User: The target is a DUF3037 domain-containing protein from Actinomycetes.
Target sequence: MSHVFEYALLRAVPRQDRGEFMNVGVLLYCSAVDFLRCKTHVDEDRLRALDPRIDLELLHDSLKLWCGACDGSTEAQVRETSLGQRFRWLTAPRSTLLQTSPTHTGRTTSPERDLDRLWRTLVLPPE
Starting minibinder sequence: DEYERDFRKAMELISEQYPDYKLNPVFILPSKDGVKVYLIGAKRSKKITKYLLFEVLNGKVTVVSEKTKPRKQ

Reply: All structures and binding outcomes here are computed predictions, not measurements.

User: The first step changes binder Glu55 to Leu and Lys69 to Glu. Is that beneficial, detrimental or neutral?

Reply: Detrimental, by prediction. Binder Glu55 has no steady target contact and Lys69 only brushes target Glu57. The variant cannot be placed confidently, so repulsion between the new Glu69 and target Glu57 is only a possibility. The starting design remains the template, the best so far, on which each step builds.

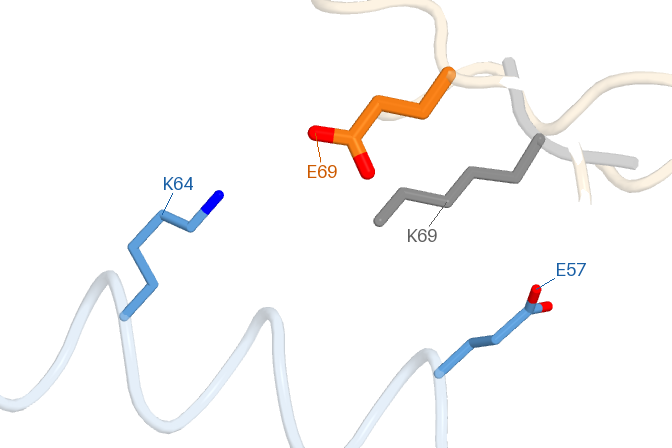
Binder Lys69 to Glu, with the old side chain gray, the new one orange, and target Glu57 and Lys64 blue. These views use one predicted model apiece and draw its polar contacts as dashes; the description keeps to bonds found in a majority of the models.

User: What's the verdict on binder Asn24 to Met with Ile28 to Trp?

Reply: Neutral: predicted binding is about the same, so the template stays. Binder position 24 trades target Leu58 for Leu97, while Trp28 rests against target Arg94, which Ile28 only grazes. Gains and losses may cancel.

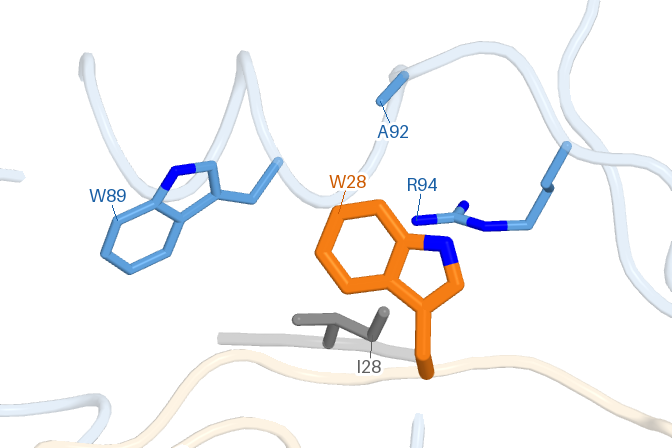
Binder Ile28 to Trp, with target Trp89, Ala92 and Arg94.

User: If the binder carries Phe7 to His and Lys32 to Arg, does binding get stronger?

Reply: No, it is predicted to weaken. In the template, Phe7 lies against target Thr96 and Lys32 forms a salt bridge with target Glu80. Arginine keeps the charge but changes shape, and histidine is more polar than phenylalanine. Either could matter, and the variant has no reliable pose to inspect.

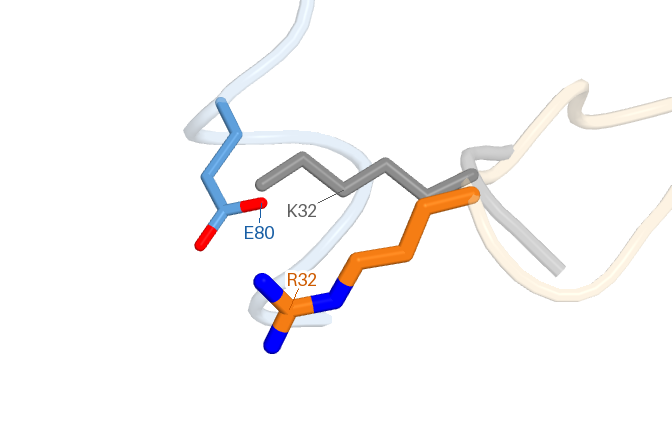
Binder Lys32 to Arg, with target Glu80.

User: Choose a label for binder Phe27 to Gly with Ile40 to Met: beneficial, detrimental or neutral.

Reply: Detrimental in the prediction, with no convincing placement. Phe27, on the binder's first strand, sits among target Leu65, Trp66, Ala69 and Leu90, and binder Ile40 meets target Leu58 and Asp61. Glycine plausibly leaves the ring's hydrophobic patch uncovered, though methionine may contribute too.

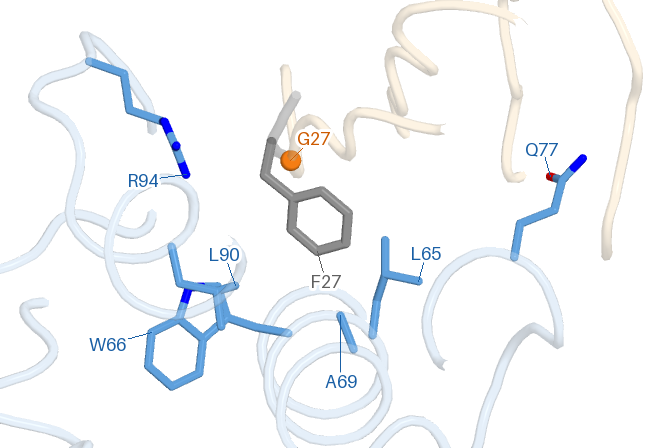
Binder Phe27 to Gly, with target residues including Leu65, Trp66, Ala69 and Leu90.

User: What's the verdict on binder Phe7 to His with Val26 to Ser?

Reply: Very unfavourable, with far weaker predicted binding and an uncertain pose. The substitutions put polar groups where nonpolar ones meet target Thr96 and Ser62. The drop exceeds that of the earlier His7 step, hinting that binder Val26 matters, although serine is not tested alone.

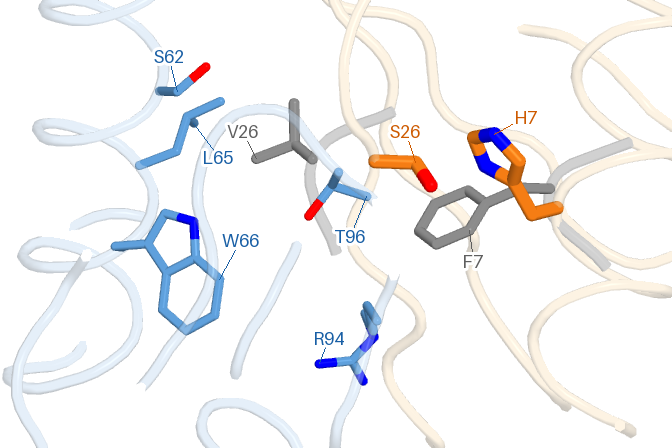
Binder Val26 to Ser and Phe7 to His, laid onto the template's pose, with target Ser62, Leu65, Trp66, Arg94 and Thr96.

User: Would Val26 to Tyr and Lys32 to Glu make the binder hold more tightly?

Reply: No, modelled binding weakens, and no dependable pose emerges. Tyrosine may be too bulky for valine's place beside target Ser62, and glutamate cannot keep lysine's salt bridge to target Glu80.

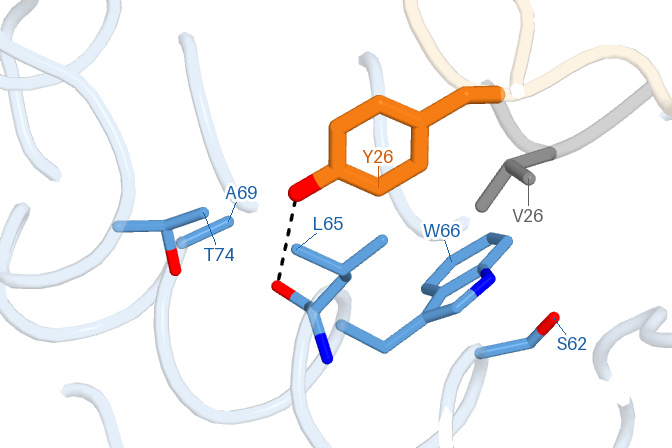
Binder Val26 to Tyr, with target residues including Ser62, Leu65 and Trp66.

User: Is binder Ile28 to Pro beneficial, detrimental or neutral?

Reply: Beneficial, with a large predicted gain, and this becomes the template. Binder Ile28 skims target Trp89 and Arg94, and proline only skims Arg94, so contacts do not explain it. Proline restricts the backbone and may hold the first strand in a shape that suits the target.

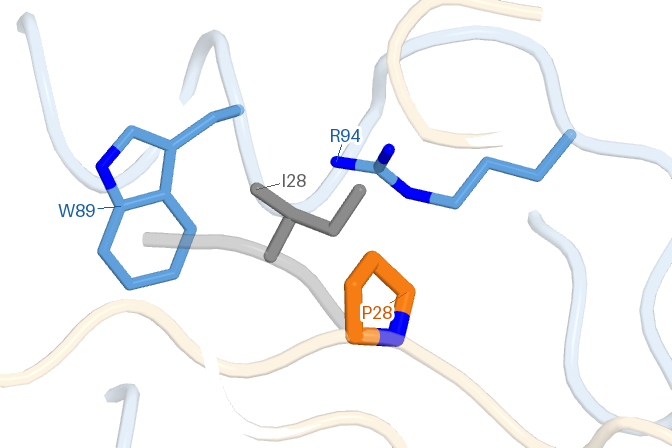
Binder Ile28 to Pro, with target Trp89 and Arg94.

User: What's the verdict on binder Val64 to Ile?

Reply: Unfavourable, with far weaker computed binding. Val64, on the binder's fourth strand, has no lasting target contact, and isoleucine just reaches target Glu75. The pose shifts, parting binder Tyr51 from target Asp55 and binder Lys67 from target Glu57. The extra bulk may disturb how the sheet sits.

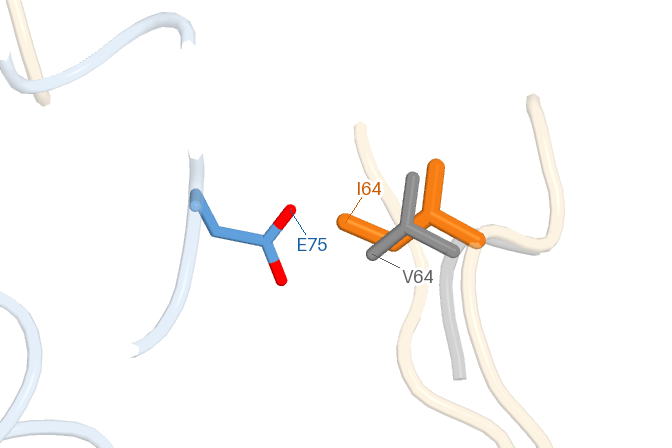
Binder Val64 to Ile, with the old binder laid onto the new pose and target Glu75 drawn.

User: If the binder carries Ile40 to Phe and Ser65 to His, does binding strengthen?

Reply: No, it is predicted to weaken greatly. Binder Ile40 touches target Leu58, and phenylalanine adds Asp61 and Ser62, but binder Lys67 loses target Glu57. Binder position 65 makes no steady contact either way. The ring may pry the sheet away, though this step cannot separate the substitutions.

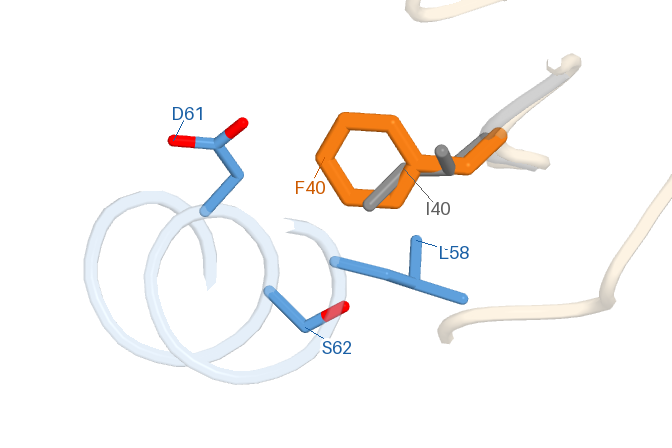
Binder Ile40 to Phe, with the old binder laid onto the new pose beside target Leu58, Asp61 and Ser62.

User: Which label fits binder Arg44 to Glu with Leu53 to Thr: beneficial, detrimental or neutral?

Reply: Beneficial, as modelled, and both enter the template. Binder position 44 has no steady contact before or after, while Thr53 settles against target Leu65, which leucine only grazes. Binder Leu29, Pro30 and Val35 gain contacts with target Leu90, Gln85 and Trp89, respectively. The smaller threonine may allow closer seating, but the charge reversal could also help.

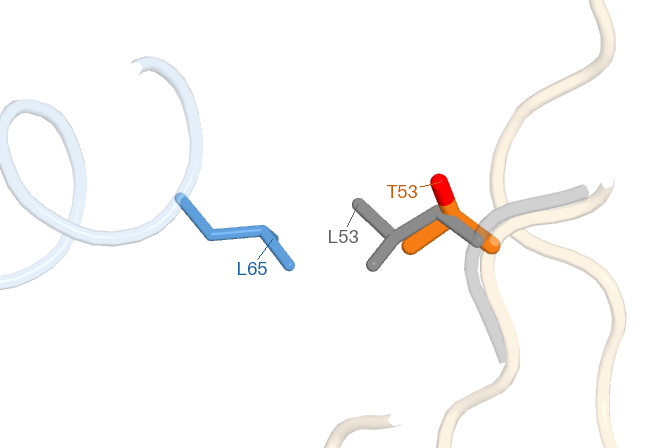
Binder Leu53 to Thr, with the old binder laid onto the new pose beside target Leu65.

User: What's the verdict on binder Asp33 to Gln?

Reply: Neutral. Predicted binding is essentially unchanged, and the template keeps Asp33. This loop residue loses only a glancing contact with target Gln77, which probably contributes little.

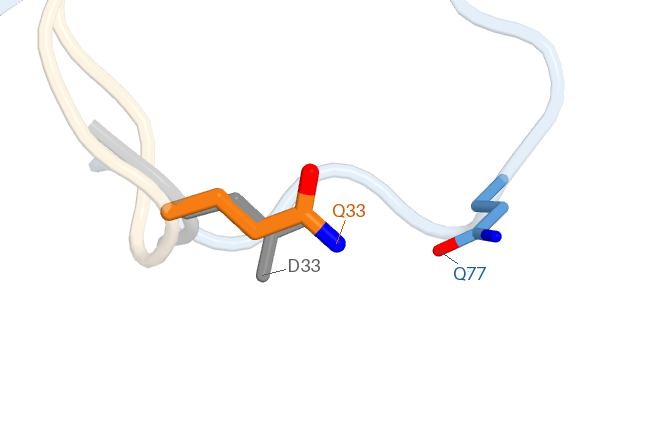
Binder Asp33 to Gln, with target Gln77.

User: Would binder Asp6 to Tyr with Ala42 to Thr strengthen binding?

Reply: Yes, it is predicted to, and the template takes both. Neither original residue steadily touches the target. Tyr6, on the binder's helix, now lies against target Trp89, while Thr42 brushes target Asp55. The aromatic pairing is a plausible cause, though it is not isolated.

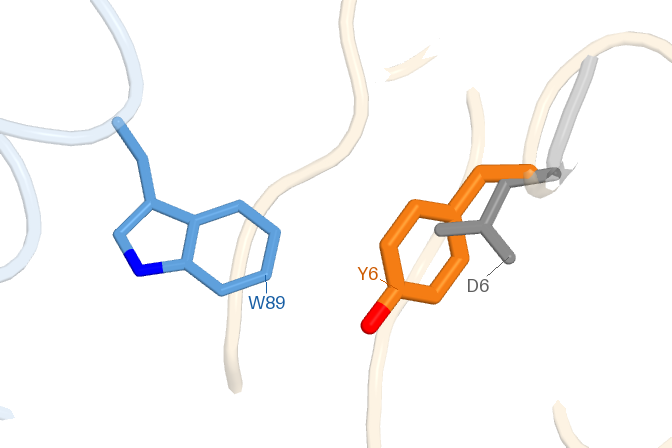
Binder Asp6 to Tyr, with target Trp89.

User: Is binder Asn24 to Leu with Lys69 to Phe beneficial, detrimental or neutral?

Reply: Strongly detrimental in the prediction. In the template, Asn24 meets target Leu58 and Lys69 meets target Glu57. Phenylalanine removes a positive charge beside that acid, and leucine may fit less well than asparagine, but without a trustworthy pose the cause stays open.

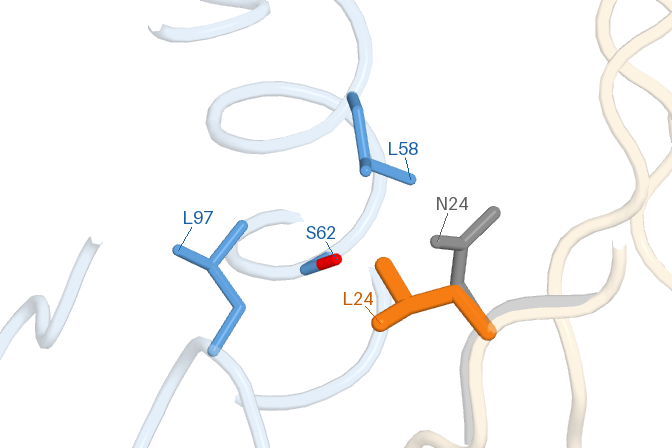
Binder Asn24 to Leu, laid onto the template's pose, with target Leu58, Ser62 and Leu97.

User: What's the verdict on binder Tyr6 to Trp with Tyr51 to Phe?

Reply: Unfavourable, with weaker expected binding. Binder Trp6 fails to keep tyrosine's contact with target Trp89. Binder Tyr51 hydrogen-bonds to target Asp55 and also touches Glu57 and Leu58, whereas phenylalanine, lacking the hydroxyl, keeps only Glu57. Binder Lys67 also loses its packing against target Asp61. Either substitution could account for the drop.

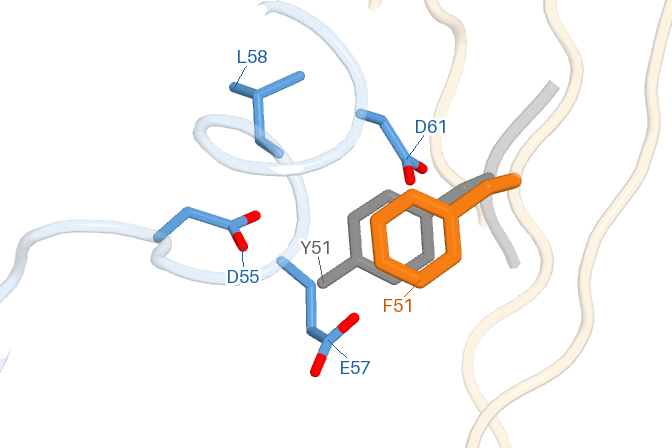
Binder Tyr51 to Phe, with target Asp55, Glu57, Leu58 and Asp61.

User: If the binder carries Ile40 to Val and Thr53 to Leu, does binding get stronger?

Reply: No, computed binding is far weaker. Binder Ile40 now spans target Leu58, Asp61, Ser62 and Leu65, while the shorter valine reaches only Leu58. Restoring binder Leu53 loosens that position's contact with target Leu65. Together they seem to erode the hold on this target helix.

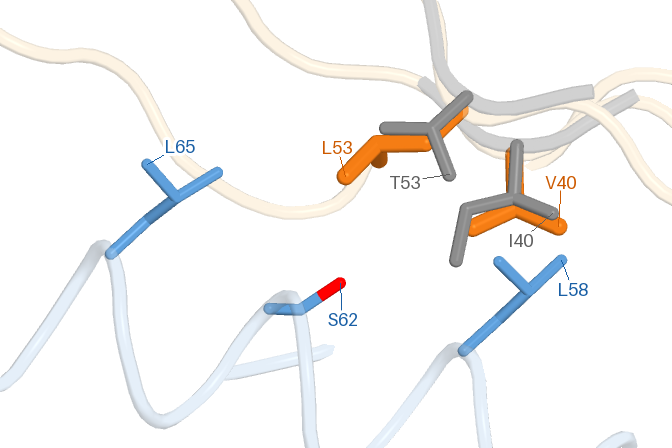
Binder Ile40 to Val and Thr53 to Leu, with the old binder laid onto the new pose beside target Leu58, Ser62 and Leu65.

User: Choose a label for binder Pro30 to Val: beneficial, detrimental or neutral.

Reply: Detrimental, by prediction. Both residues contact target Gln85 and Trp89. Binder Val26 gains target Ser62, and binder Leu29 trades target Ala69 for Val78 and Arg86. These contacts do not clearly explain the loss, but proline's rigidity may help position the strand.

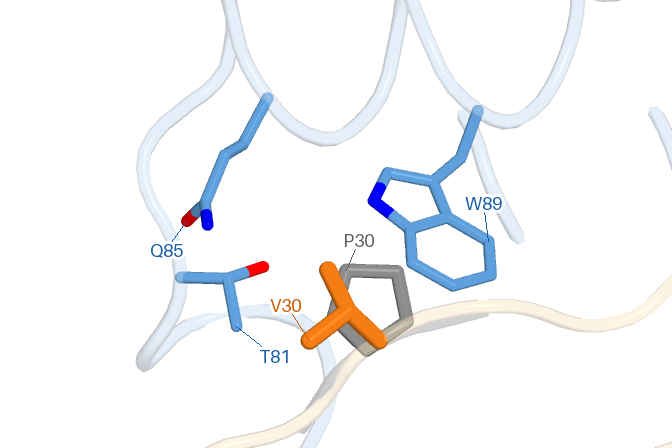
Binder Pro30 to Val, with target Thr81, Gln85 and Trp89.

User: What's the verdict on binder Asp1 to Asn with Thr53 to Phe?

Reply: Unfavourable, with weaker predicted binding. Binder position 1 grazes target Pro93 either way, while Phe53 meets target Asp61 instead of Leu65. Binder Leu29, Tyr38 and Ile40 lose target Ala69, Leu65 and Ser62, respectively, suggesting that the ring holds the surfaces apart.

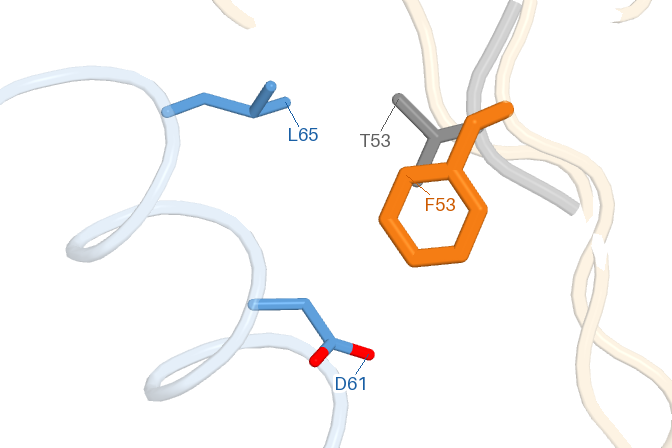
Binder Thr53 to Phe, with target Asp61 and Leu65.

User: Which design ranks highest, and what does this target want from a binder?

Reply: The best carries Asp6 to Tyr, Ile28 to Pro, Ala42 to Thr, Arg44 to Glu and Leu53 to Thr. It is predicted to bind far better than the start, with a confidently modelled interface.
Its sequence: DEYERYFRKAMELISEQYPDYKLNPVFPLPSKDGVKVYLIGTKESKKITKYLTFEVLNGKVTVVSEKTKPRKQ

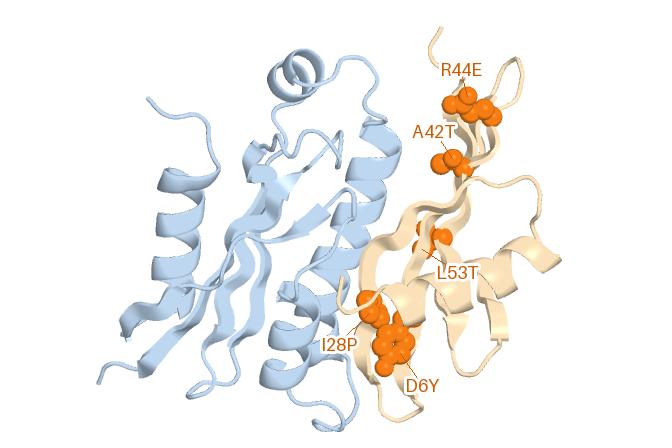
The whole final complex, with the target pale blue, the binder pale orange and side chains that differ from the start as orange spheres.

The predictions favour a hydrophobic centre, with binder Phe27 against target Leu65, Trp66, Ala69 and Leu90, supported by nonpolar Val26 and Leu29. They favour prolines at binder positions 28 and 30, each backed by a single-substitution comparison. These join binder Tyr3, Tyr6 and Val35 around target Trp89, while binder Phe7 covers target Thr96.

Along the target helix bearing Leu58 and Leu65, fit appears to matter more than bulk: the binder does best with medium-sized Ile40 and small Thr53. The target's acidic edge suits hydrogen-bond donors and positive charges, with binder Tyr51 bonding to target Asp55, binder Lys67 forming salt bridges to target Glu57 and Asp61, and binder Lys69 and Lys32 beside target Glu57 and Glu80, respectively.

On the binder, the predictions argue against isoleucine at 64 and valine at 30. Less certainly, because the substitutions come in pairs, they disfavour stripping the ring from 27, placing histidine at 7, putting serine or tyrosine at 26, resizing 40, enlarging 53, exchanging Tyr6 or Tyr51 for other aromatics, and replacing the lysines that face the target's acids.